Mutating a minibinder against Lysinibacillus dihydrofolate reductase

The target was dihydrofolate reductase from Lysinibacillus, with this sequence: MVINIIAAINKTNSIGKNGHLLHRIKKDMDRFRKLTTGNNAHPNICLMGKNTFLELDKSLDKRINVVLTSNKKFKAPKDVIVESSFDKVLNHYLHSGSQDKDLWICGGEKLFEQALPFSDKVYITYIHDNKKGDRYFPYEQVKQQFKIIHKEEHEENGLKFEFIDYVRKDDFNGENEKF

The starting minibinder had this sequence: MSERDRRAREYWQRAKRMAERAEELLRADPDDPRAKAIYDEEGPAGFATILKNYDRPEKAERLLDLAEEILR

Structure prediction before any mutation:
Amino acid sequence: MVINIIAAINKTNSIGKNGHLLHRIKKDMDRFRKLTTGNNAHPNICLMGKNTFLELDKSLDKRINVVLTSNKKFKAPKDVIVESSFDKVLNHYLHSGSQDKDLWICGGEKLFEQALPFSDKVYITYIHDNKKGDRYFPYEQVKQQFKIIHKEEHEENGLKFEFIDYVRKDDFNGENEKF
Amino acid sequence: MSERDRRAREYWQRAKRMAERAEELLRADPDDPRAKAIYDEEGPAGFATILKNYDRPEKAERLLDLAEEILR
Repeated sequence: MVINIIAAINKTNSIGKNGHLLHRIKKDMDRFRKLTTGNNAHPNICLMGKNTFLELDKSLDKRINVVLTSNKKFKAPKDVIVESSFDKVLNHYLHSGSQDKDLWICGGEKLFEQALPFSDKVYITYIHDNKKGDRYFPYEQVKQQFKIIHKEEHEENGLKFEFIDYVRKDDFNGENEKF
Repeated sequence: MSERDRRAREYWQRAKRMAERAEELLRADPDDPRAKAIYDEEGPAGFATILKNYDRPEKAERLLDLAEEILR
């Protein structure tokens, strides 16, 4: 059971503006699909807010799609699970604990903040652009609580970006010596 | 890491250990009423209720203690 955050952010920690992604990068979309699909025996769970889901052209295939919203009027496709609270999603995930599957936190801002203390790994696409959005990622908290385990530099259509993989710093080291 | 976040991590780890115990009970008896009570989303000592209260330390501790007693 692994809880993962996956986000694309820029130099201002922005994740979007006016309900839309800042950039559509093919290499990032391919990475998102590959990581969130994974190789587990059971489909992984992708948890996202309503606005993040509405940015998708369709539900994510080969994955269990869960939309977190308190809006009782939200109409979802038949293959999409709607939940009203994060604690119920975590309860359901605990109940599936014998199954080989992971939980992927896909955004937006509120969900990233809510899920961060429960998360084991963070997968960042760091886009080299200074545009200010209106929705943000808690990147300072990630840098404080997690350490880099992998970093790749990329470019697509003149836009430079990095894939940066984080694992939570030591919960149970007991010695507490790494800074 | 804030004190609130540190407690959320601790409570999540306790919940995972109790889920392992609940799965043990279900392997022995698929209708085990203790495991059923803990997985009930509306249950007073269920995982959903405990996780909802992780930022209220006195309440969360009482609920965790009750859940652990149910599963013994």

All structures and changes in affinity described here are computational predictions, and none was checked by experiment.

The first variant combined A15M and E23A in the binder's first helix with Y39F in its second, and predicted affinity increased sharply. M15 only grazed the target's L94, as the alanine had. E23 had brushed the target's H95 and S98, whereas A23 made no steady contact. F39 kept the tyrosine's backbone hydrogen bond to the target's N91 and its packing against L94 and H95. Elsewhere, the binder's K16 and L51 gained contact with the target's M1 and F118, respectively, while its A8 left the target's P117. These modest shifts did not explain so large a gain, and no single mutation could take the credit. All three were carried forward as the baseline.

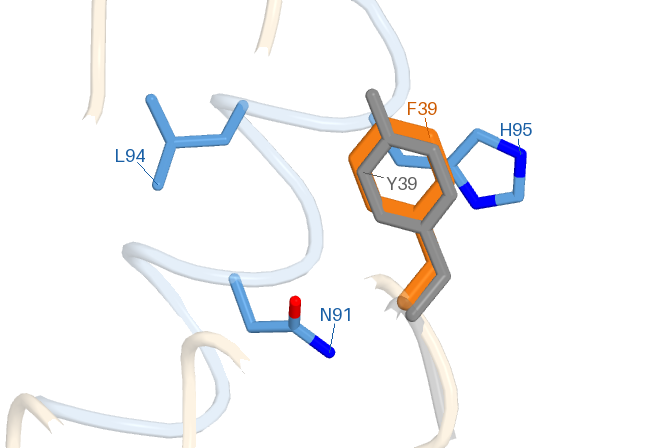
Y39F beside the target's N91, L94 and H95, with the old side chain in gray, the new one in orange and target residues in blue. Only one of the repeated predictions is pictured each time, with dashes for its possible hydrogen bonds; a bond that most other predictions lack is treated as absent in the text.

Y54F, in a binder loop, increased predicted affinity again. Both rings lay against the target's F118, so removing the hydroxyl may have suited this nonpolar neighbor. The binder's A8 also gained contact with F118, its W12 reached the target's Y93, and its R9 formed a hydrogen bond to the backbone of the target's S119. In exchange, the binder's K16 stopped packing against the target's M1, and its F39 lost contact with L94 and the hydrogen bond to N91. Y54F joined the baseline.

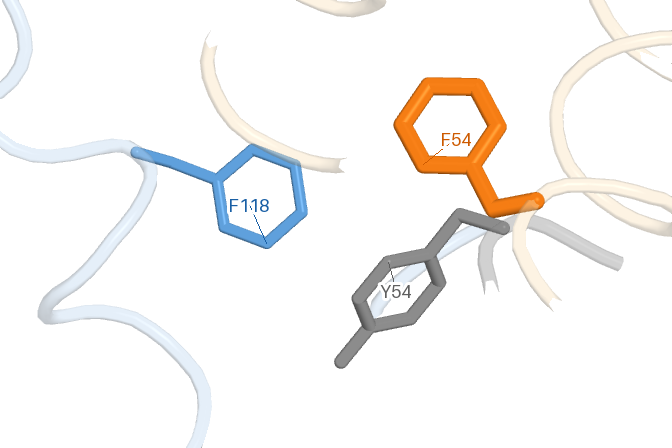
Y54F beside the target's F118.

The next variant paired Q13Y and R14L in the first helix with F39T, and predicted affinity fell steeply. Q13 had only skimmed the target's D120 and R14 had had no steady partner, while Y13 reached the target's G174 and E175 and L14 met its F179. However, F39 had in this baseline rested against the target's H95 and hydrogen-bonded to it through the binder's backbone, and the smaller threonine hardly reached it. The binder's W12 also lost the target's Y93, and its K16 lost a hydrogen bond to the backbone of the target's M1. New contacts near the target's C-terminus apparently could not offset such losses, though the responsible mutation was not isolated. The baseline was kept.

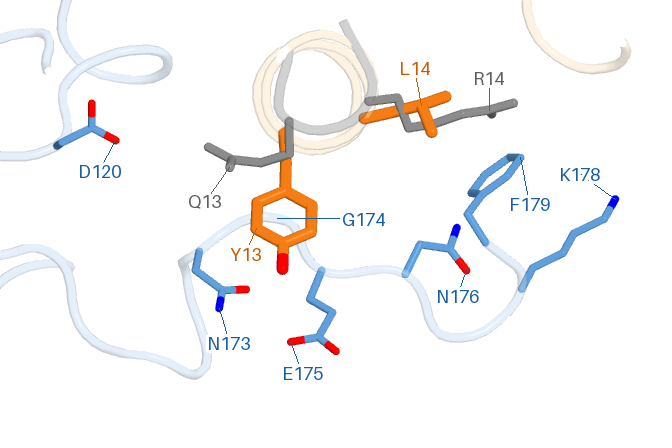
Q13Y and R14L with the target's D120 and its stretch from N173 to F179.

With M15W, also in the first helix, predicted affinity decreased greatly. Tryptophan lay against the target's L94 just as methionine did in the baseline, but its neighbors shifted. The binder's W12 lost the target's Y93, its F39 lost the hydrogen bond to H95, and its L51 moved from L90 to F118. The bulky, rigid ring may have crowded the surrounding side chains, a cost that a few new contacts did not repay. M15 stayed.

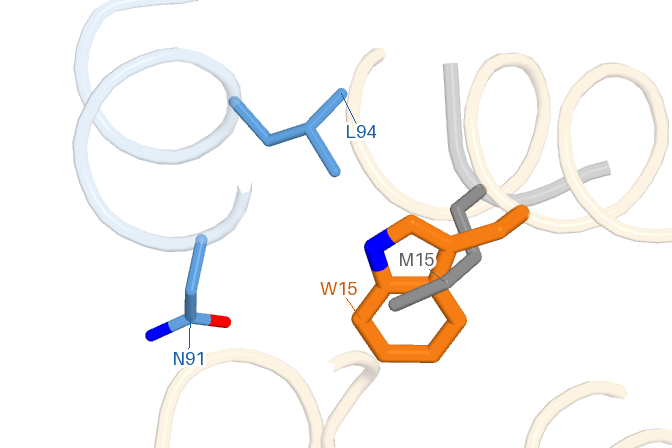
M15W beside the target's N91 and L94.

Combining M1I and E41S, both in binder loops, with E68R in the fourth helix caused a large drop in predicted affinity. In the baseline, the binder's M1 lay against the target's Q145, E41 only grazed the target's N91, and E68 had no steady partner. The variant could not be placed reliably on the target, so there were no new contacts to interpret and no way to assign blame. None of the three was kept.

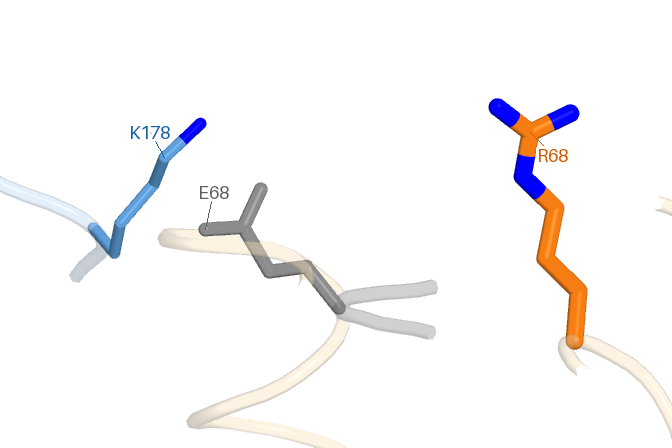
E68R and the target's K178, with the variant overlaid on the baseline's pose.

K16T, in the first helix, lowered predicted affinity dramatically. The lysine had formed a salt bridge with the target's D120 and a hydrogen bond to the backbone of the target's M1. Threonine is short and uncharged, and it is also less favorable in a helix. The variant yielded no trustworthy binding geometry, which suggested that the lysine's reach and charge helped hold the binder in place. K16 was retained.

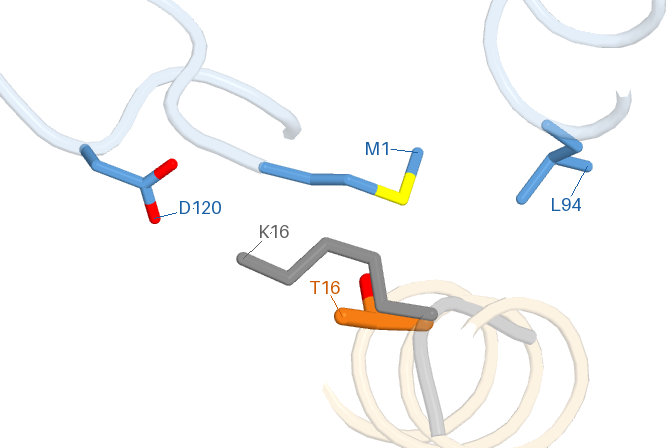
K16T with the target's M1, L94 and D120, the variant overlaid on the baseline's pose.

Near the start of the same helix, D5W brought a steep decrease in predicted affinity. The aspartate had touched the target's P117, and the tryptophan spread across L116, P117, Q141 and Q145. Farther along the helix, however, the binder's A8 lost the target's F118, W12 lost Y93, and K16 lost its hydrogen bond to the target's M1. A large ring at this end may have nudged the helix out of its seat, so that a broader local contact came at its neighbors' expense. The mutation was discarded.

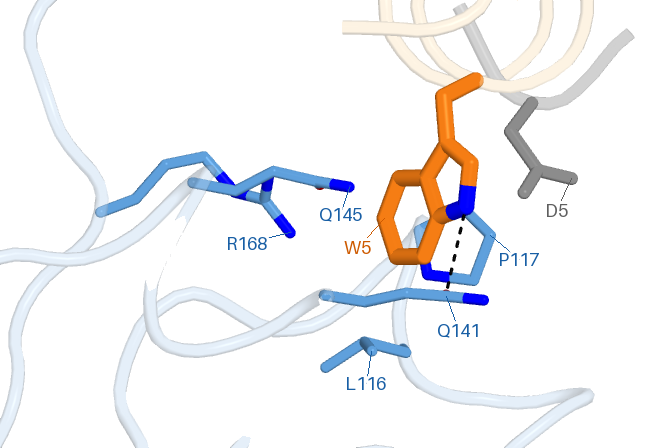
D5W among the target's L116, P117, Q141, Q145 and R168.

The charge reversal E41K, in a binder loop, left predicted affinity about the same. Glutamate had made only glancing contact with the target's N91, and lysine found no steady partner. The position seemed too peripheral for its charge to matter much, and the baseline kept E41.

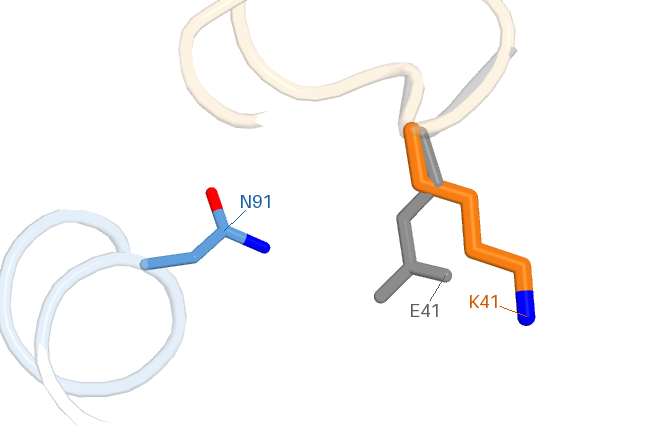
E41K near the target's N91.

F39Y restored the starting residue in the second helix, with essentially no change in predicted affinity. Tyrosine kept both the packing against the target's H95 and the backbone hydrogen bond to it, although the binder's A8 lost the target's F118. Either ring therefore seemed to serve, which hinted that the earlier large gain owed more to A15M or E23A than to Y39F. F39 remained in the baseline.

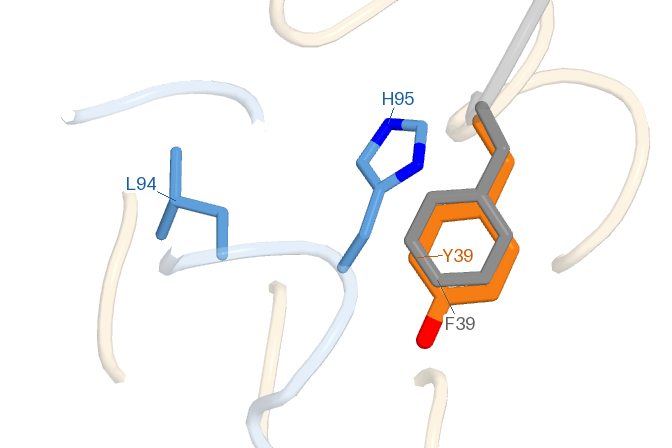
F39Y beside the target's L94 and H95.

When D5V, F39T and E68P were introduced together, predicted affinity decreased sharply. The complex was too uncertain to show what became of D5's contact with the target's P117 or F39's with H95. E68 had made no steady contact, but proline could have disrupted the fourth helix, and valine and threonine are also weak helix formers. F39T had now appeared in two variants with large predicted losses, though never alone, so it remained only a suspect. The baseline stood.

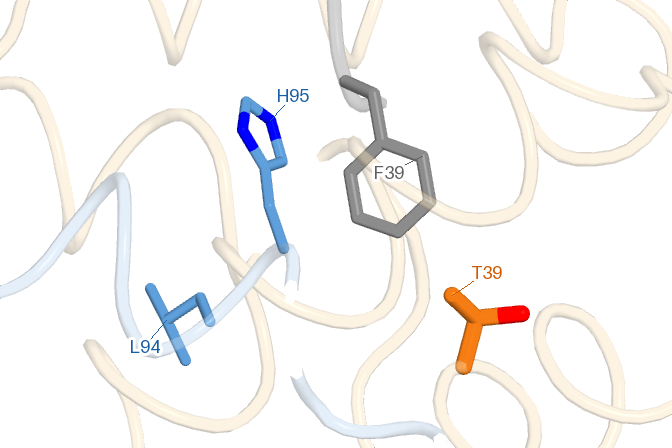
F39T with the target's L94 and H95, the variant overlaid on the baseline's pose.

Predicted affinity also dropped greatly with L51E, in the third helix. Leucine had nestled against the target's D87, L90 and N91. Glutamate kept D87 and N91 and added a hydrogen bond to the N91 backbone, but lost L90. The likely cost was giving up a hydrophobic contact while placing a negative charge next to an aspartate, which the hydrogen bond did not make up for. L51 was kept.

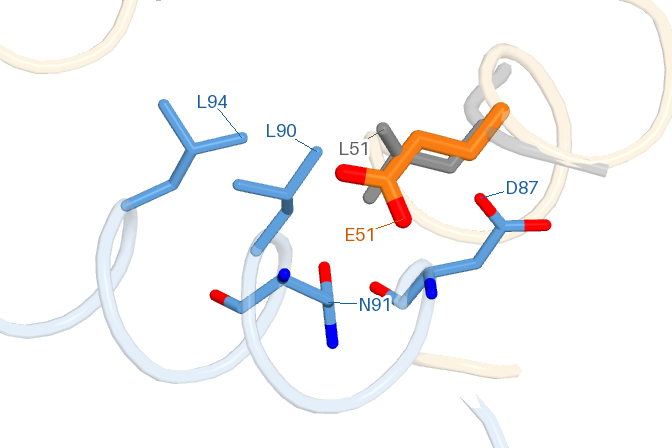
L51E among the target's D87, L90, N91 and L94.

R17K, in the first helix, made little difference to predicted affinity. Arginine had leaned on the target's N176, whereas lysine kept the positive charge but made no steady contact. That contact with a target loop appeared dispensable, and the baseline was unchanged.

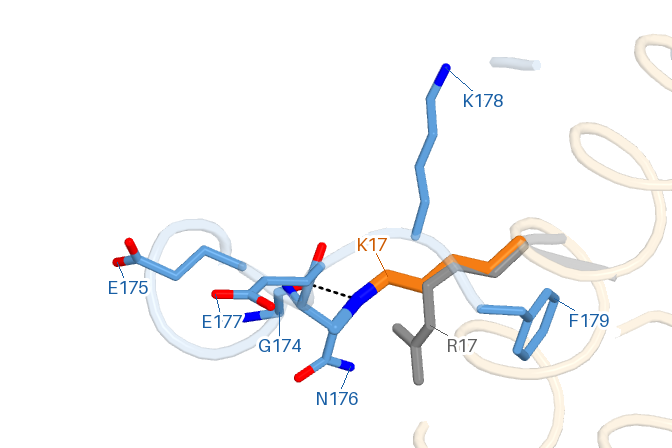
R17K near the target's residues G174 to F179.

A48V, in the third helix, likewise left predicted affinity roughly level. Alanine had hydrogen-bonded through its backbone to the target's N91, while valine instead lay against D87, K88 and N91. The binder's D5 and F39 gained hydrogen bonds to the target's Q145 and N91, respectively, but its A8 lost F118 and its R9 lost the bond to the S119 backbone. Gains and losses seemed to cancel, and A48 stayed.

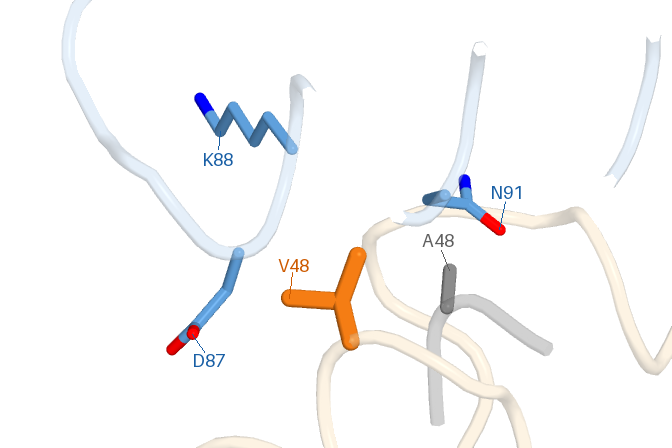
A48V beside the target's D87, K88 and N91.

The neighboring mutation F47I decreased predicted affinity. Phenylalanine had rested against the target's L94, and isoleucine kept that contact while adding N91, so the contacts alone did not explain the decline. A flat aromatic ring may have filled the space better than a branched side chain, or better supported the third helix. F47 was retained.

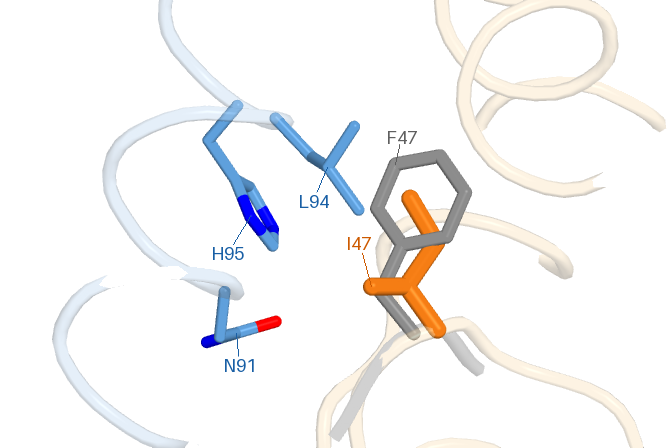
F47I with the target's N91, L94 and H95.

With M15L, back in the first helix, predicted affinity held steady. Leucine met the target's L94 as methionine had. Taken with the tryptophan result, this suggested room for a medium-sized hydrophobic side chain but not a bulky one. The baseline kept M15.

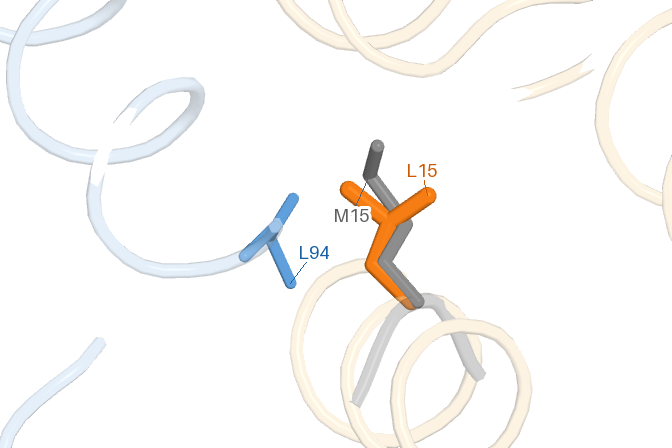
M15L beside the target's L94.

The best design overall carried A15M, E23A, Y39F and Y54F. Its interface was modelled with confidence, and its predicted affinity was far higher than that of the starting design.

Its sequence was: MSERDRRAREYWQRMKRMAERAAELLRADPDDPRAKAIFDEEGPAGFATILKNFDRPEKAERLLDLAEEILR

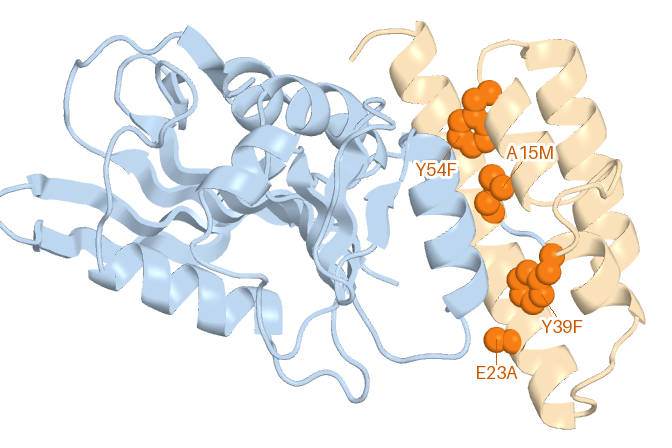
The whole final complex, with the target in pale blue, the binder in pale orange and the side chains that differ from the start as orange spheres.

The predictions favored a binder that covered the target's hydrophobic patch around L90, Y93, L94 and F118. The binder's W12, never itself mutated, spanned that patch and also reached the target's I3. Around it, the preferred binder residues were methionine or leucine at 15 and phenylalanine at 47 against L94, leucine at 51 against L90, and phenylalanine rather than tyrosine at 54 against F118. Either phenylalanine or tyrosine at 39 suited the target's H95. Beside the patch, the target's D120 formed salt bridges with the binder's K16 and R9, both of which also hydrogen-bonded to the target's backbone, although only K16 was tested.

Binder positions 17, 41 and 48 tolerated the single substitutions tried there. The predictions argued against tryptophan at 5 or 15, a short neutral residue at 16, isoleucine at 47, an acidic residue at 51 and, less certainly, threonine at 39. Overall, they favored preserving the central packing and the salt bridges to D120 over reaching for extra contacts at the edges.